The target is a coiled-coil domain-containing protein from Planktothrix sp.

Target sequence: QSKQNQINTLNSQLNKANYDIKELHAQKNVLSQKINCLNQDINQKQAEINQLTRQLIQYSNMRIAEGKYIGNIKEKNSRYHFNPKCPDWKMLVAEYVLRLDDSPNRNIVSSNNSRIFIKHHLKKCKNCSQLN

Starting minibinder: MSVREILRRLIRDREFRREFRRFDRELERIEEENKDKENREEARRIKRRKSRSFFRRYAERNGPGEEQDRFIREALRAFRGFPDDDDDFF

In silico complex, binder last:
Amino acid sequence: QSKQNQINTLNSQLNKANYDIKELHAQKNVLSQKINCLNQDINQKQAEINQLTRQLIQYSNMRIAEGKYIGNIKEKNSRYHFNPKCPDWKMLVAEYVLRLDDSPNRNIVSSNNSRIFIKHHLKKCKNCSQLN
Amino acid sequence: MSVREILRRLIRDREFRREFRRFDRELERIEEENKDKENREEARRIKRRKSRSFFRRYAERNGPGEEQDRFIREALRAFRGFPDDDDDFF
């Protein structure tokens, strides 16, 4: 009978331990799901930060083509342009605005002073003169 | 590859320059033929559609559609004189 009391006590303790294990597994599962959601949120926010940073860098690096004339003063036998309807004018402005003239053979100048282009031996674009 | 790098390569590419000149002449003809105020909005829609289609040909190399749409927007903003989407949406 004393051994029966010990068996009953041990069974009660075993049942409590099994219940506690079950509760801990449930808590572990809830925490694991929360960690996964937080990791997904972190990844999404990092992507948003990267996108905004790229936009800020690109926006701050553009320049404005305010000059009447535009031309590449490093290109042998090239022309300078002055008519916005000229497709070559449009291409040079896009290159200037986006700072794409960053190689040794490209230096695009936007200026109201045509003498700069003449000093670098550029000629006036014939297509710009004929358009309108 | 970034939009900036793609544009750098395109602007220097001989075939792109030839096709851009052809495309630009087509847009100028459309504008000239539709100086009438009654046709202006329709001509603007046509020019916008053609401009987006032109740059889309060169956007496919960049993969998914969102990257392509971003390239098209930035190209249209860099090449002045082309209609953009800002009039319709923001």

Every structure and every effect on binding described here comes from computation, not experiment.

The first mutant is I11L/R73D. In the binder's first helix, I11 rests against target E95, while R73, in the fourth helix, has no lasting contact. The mutant is predicted to bind better and becomes the template, the best design so far, on which further changes are made. The binder shifts, L11 reaches target M91 and A94 as well as E95, and binder L7 meets target L98. D73 stays out of contact, so leucine's fit to this largely nonpolar patch is the likelier cause, although neither change is tested alone.

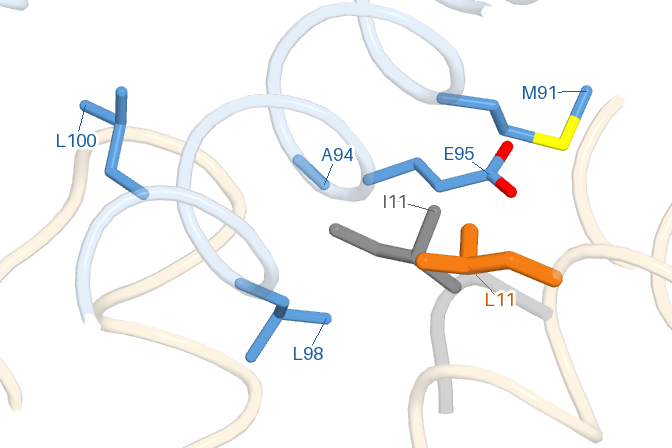
I11L near target M91, A94, E95, L98 and L100, with the old side chain gray, the new one orange and target residues blue. Only one of the repeated predictions is pictured each time, with dashes for its possible hydrogen bonds; some don't hold up in repeat predictions, and the text doesn't count them.

F20I/R80M alters a second-helix phenylalanine lying against target P87, K90 and M91, and a fourth-helix arginine that grazes target Y59 and W89. It ranks far lower, and no reliable binding geometry emerges. The smaller, branched isoleucine may be unable to cover the surface the ring occupies, though the two changes are confounded.

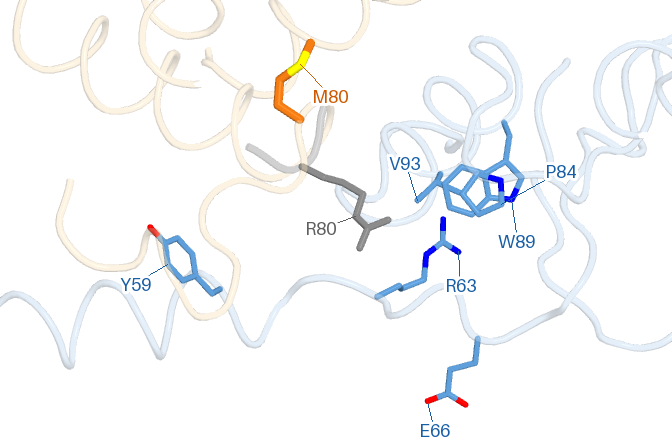
R80M near target Y59, W89 and V93.

E28N/R80L replaces the same arginine along with second-helix E28, which forms a salt bridge with target K90. Predicted binding is essentially unchanged. N28 hydrogen-bonds to the backbone of target K85 and L80 leans on K90, perhaps offsetting the lost ion pair.

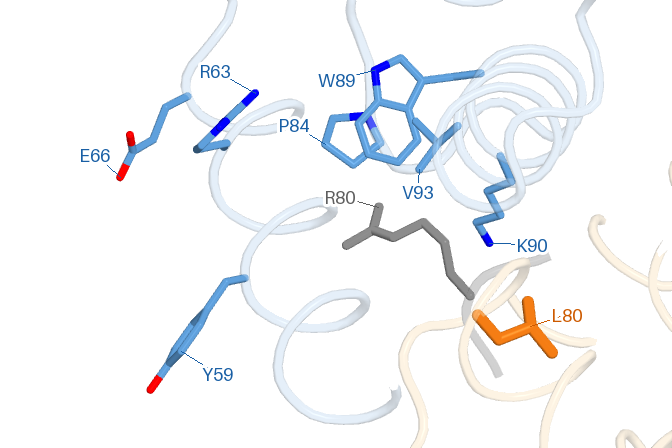
R80L near target Y59, W89, K90 and V93.

In R4W/F20N, the ring at position 20 is exchanged together with first-helix R4, which hydrogen-bonds to the backbone of target V97 and L98 and pairs with D101. The modelled interface deteriorates sharply, leaving the binder's placement uncertain. Tryptophan cannot form the salt bridge and asparagine offers little nonpolar surface, so either could be responsible.

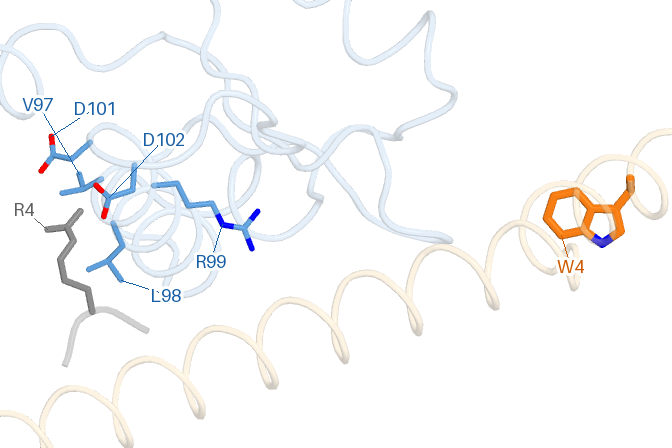
R4W, laid onto the template's pose, near target V97, L98 and D101.

R80L by itself tests the arginine's faint contact with target Y59 and W89. The ranking hardly moves. Leucine only brushes target K90, suggesting that position 80 is peripheral. The binder shifts and loses the salt bridge between its R12 and target E95 at no evident net cost.

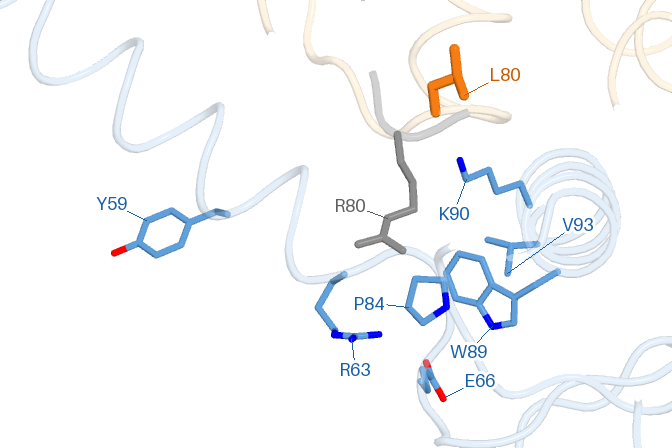
R80L near target Y59, W89 and K90.

R8S/A78Q changes first-helix R8, which contacts the side chain and backbone of target L98 and pairs with D102, and fourth-helix A78, which sits against target A94 and L98. The mutant ranks level with the template. S8 touches target L100 and Q78 retains L98. Binder R12 takes over the pairing with D102, which may compensate for the missing arginine.

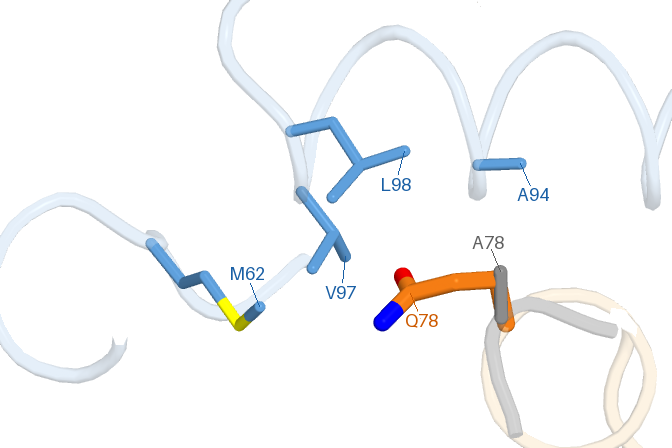
A78Q near target A94, V97 and L98, with the template laid onto the new pose.

R77Y/R80M replaces two fourth-helix arginines, R77 lying against target Y59 and R80 skimming Y59 and W89. The modelled interface is about as good as before. Y77 meets target I57 and Q58 and hydrogen-bonds to the Q58 backbone, but binder R4 loses its bond to target V97, so gains and losses may cancel. Because M80 is tolerated here, F20I is the likelier culprit in F20I/R80M.

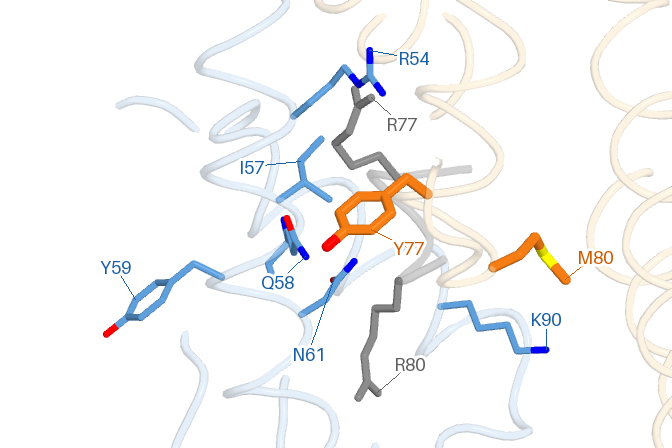
R77Y/R80M near target I57, Q58, Y59 and K90, with the template laid onto the new pose.

F20I/F90E changes the ring over target P87, K90 and M91 and the binder's terminal F90, which has no stable partner. It is predicted to bind much worse, without a dependable pose. A second setback with isoleucine suggests that hydrophobicity at position 20 is insufficient without the right size and shape.

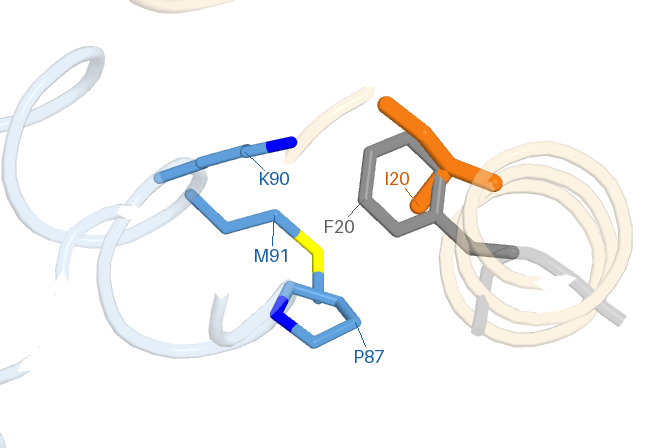
F20I near target P87, K90 and M91.

R12Y substitutes the first-helix arginine that pairs with target E95. This mutant ranks far lower, and the model cannot place it with confidence. Other mutants lose that salt bridge without penalty, so the bulky, rigid ring may be the problem, but no contacts are available to confirm this.

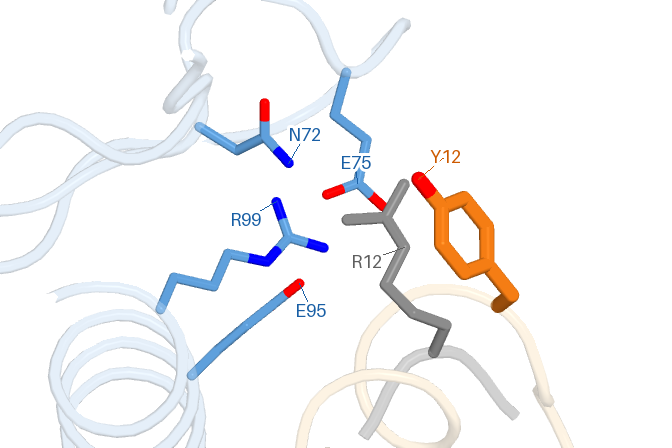
R12Y, laid onto the template's pose, near target E95 and R99.

D24S shortens a second-helix aspartate that touches target P87 and K90 and forms a salt bridge with the latter. The modelled interface improves, and the change is carried into the template. S24 keeps only the P87 contact, while in the shifted pose binder R8 and R12 engage target L100. A neutral residue beside the proline may be easier to bury than a carboxylate, or may let the binder settle more favorably.

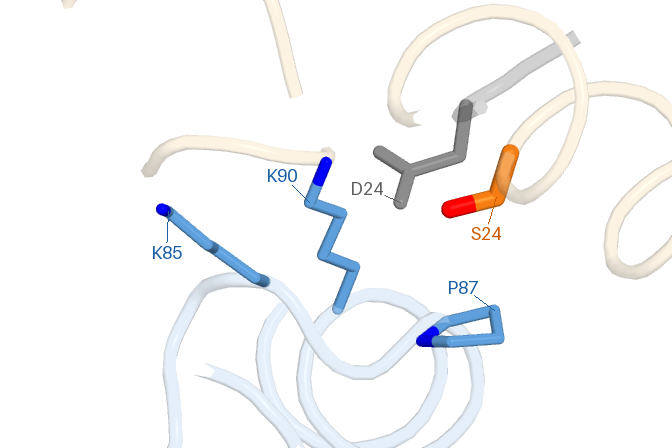
D24S near target K85, P87 and K90.

R21F puts a ring in place of the second-helix arginine that lies along target P87 and M91 and pairs with D88. Predicted binding is much worse, and no trustworthy complex is obtained. Arginine probably suits this site because it combines a nonpolar stem with a charged tip, and phenylalanine has no charge to offer D88.

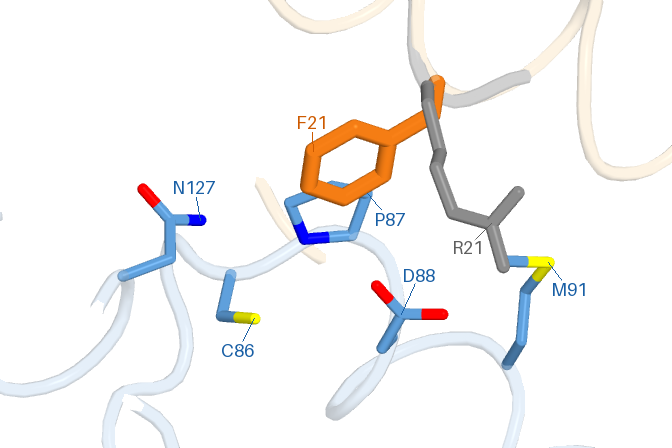
R21F, laid onto the template's pose, near target P87, D88 and M91.

F90D changes the binder's terminal residue, which in the current template touches target K90. The mutant ranks about the same. Aspartate makes no persistent contact, implying that the ring contributes little.

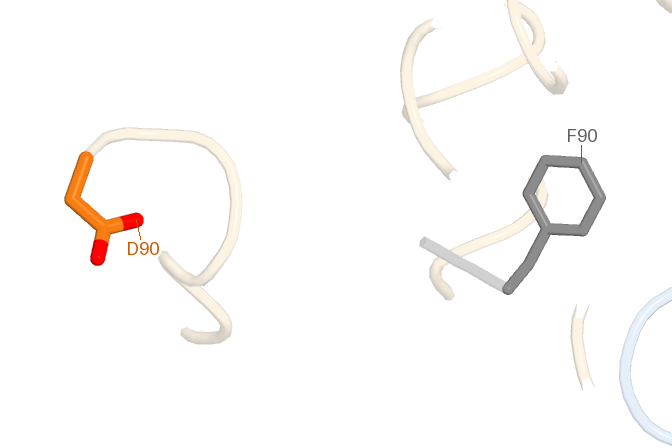
F90D, with the template laid onto the new pose and no target residue close enough to draw.

R12E/F20N reverses the charge of R12, now bonded to the backbone of target L100 and paired with D102 near R106, and again replaces the ring over target P87, K90 and M91. The modelled interface deteriorates severely and the pose becomes uncertain. Glutamate might be repelled by D102, but the loss of F20 could be explanation enough.

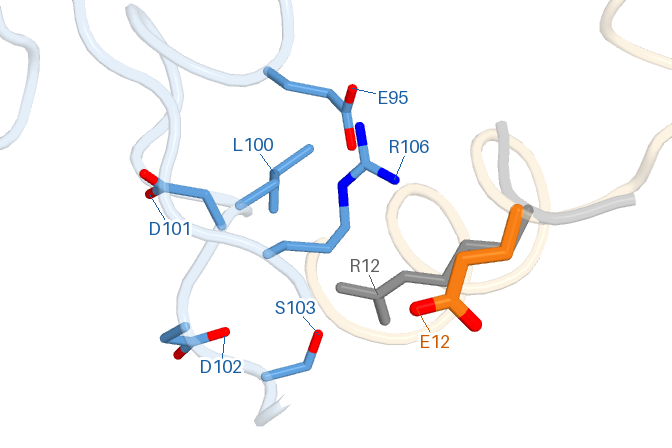
R12E near target L100, D102 and R106.

G81S/F89Y falls in the binder's tail, where G81 just reaches target V97 and F89 has no regular partner. Predicted binding stays much as it was. Neither new residue holds a contact, so the added hydroxyl groups probably face solvent.

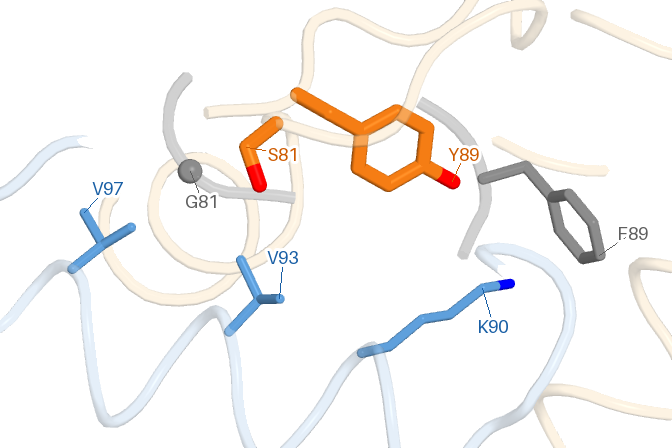
G81S/F89Y near target K90, V93 and V97.

R21N/F82M changes the arginine spanning target P87, D88 and M91, along with a tail phenylalanine that makes no sustained contact. It ranks far below the template. N21 still touches P87 but loses M91 and the D88 salt bridge, while M82 remains unengaged. Taken with R21F, this points to a need for arginine's reach and charge.

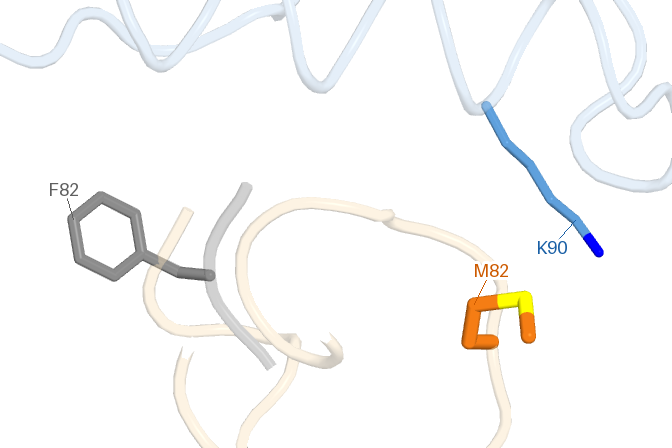
F82M near target K90, with the template laid onto the new pose.

F20E alone replaces the ring that covers target P87, K90 and M91. The mutant is predicted to bind far worse and has no well-defined pose. Although K90 is nearby, the site apparently needs a broad nonpolar face against the proline, the methionine and the lysine's stem. This fits the isoleucine and asparagine mutants too.

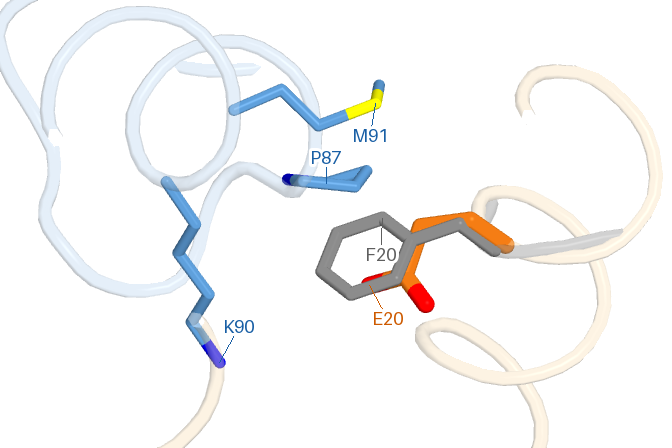
F20E, laid onto the template's pose, near target P87, K90 and M91.

R12Q neutralizes the arginine that binds the backbone of target L100 and pairs with D102. The ranking shows no real difference. Q12 has no lasting contact, while binder L7 regains target L98. Removing a positive charge near target R106 may offset the lost bonds, and the position seems to accept a flexible neutral residue more readily than tyrosine.

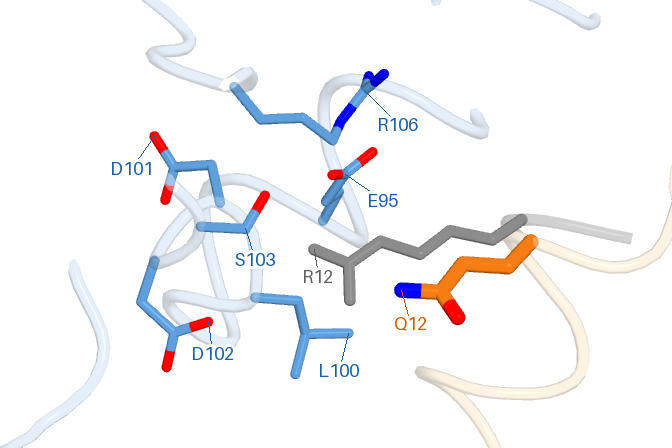
R12Q near target L100, D102 and R106.

S24N/E74M changes the serine beside target P87 and fourth-helix E74, which has no consistent contact in the template. It is predicted to bind better, and both changes are kept. N24 retains P87 and hydrogen-bonds to target K90, while M74 rests against target M62. Binder L7 also gains target L98, and binder L11 and A78 close onto target A94. An uncharged partner for the lysine and added nonpolar contact are both plausible causes, and their shares cannot be separated.

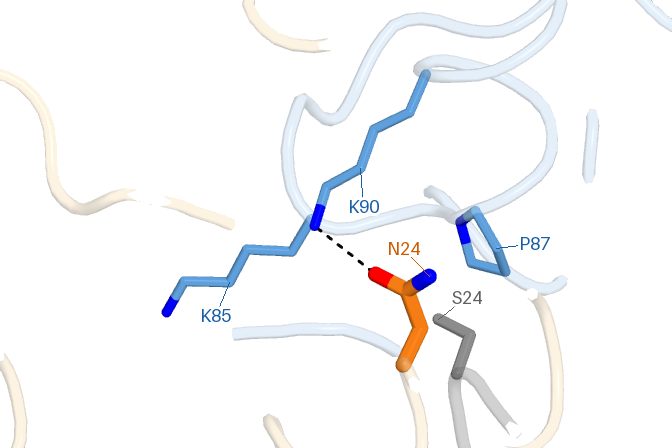
S24N near target K85, P87 and K90.

This mutant is the best overall. It carries I11L/D24N/R73D/E74M, ranks far higher than the starting design and has a confidently predicted interface.

Final sequence: MSVREILRRLLRDREFRREFRRFNRELERIEEENKDKENREEARRIKRRKSRSFFRRYAERNGPGEEQDRFIDMALRAFRGFPDDDDDFF

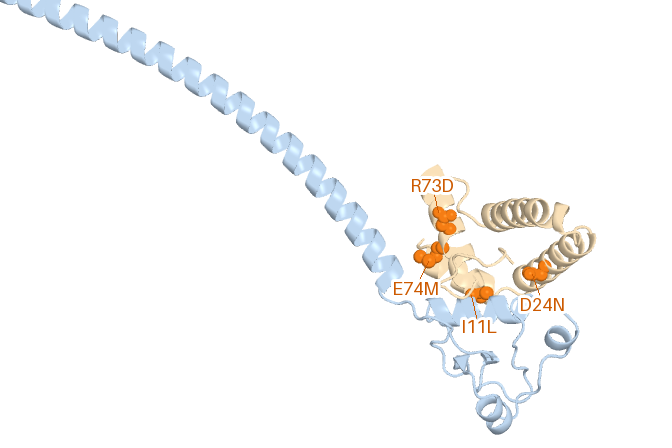
The final complex, with the target pale blue, the binder pale orange and side chains that differ from the start as orange spheres.

The predictions favor a binder that covers the target's helix from P87 to L98. The clearest preferences are phenylalanine at binder position 20, against target P87, K90 and M91, and arginine at 21, reaching target D88. Leucine at 11, supported by L7, A78 and F79, covers the nonpolar surface of target M91, A94 and L98. A small, neutral polar residue is favored over aspartate at 24, and methionine at 74 appears to suit target M62, although the changes at 11 and 74 are never isolated.

Binder arginines 4, 8 and 12 engage the target from L98 to D102, but those at 8 and 12 can be replaced at little predicted cost. Position 80 and the tested tail positions 81, 89 and 90 look tolerant. The predictions argue against smaller or polar residues at 20, loss of the arginine at 21, and tyrosine at 12.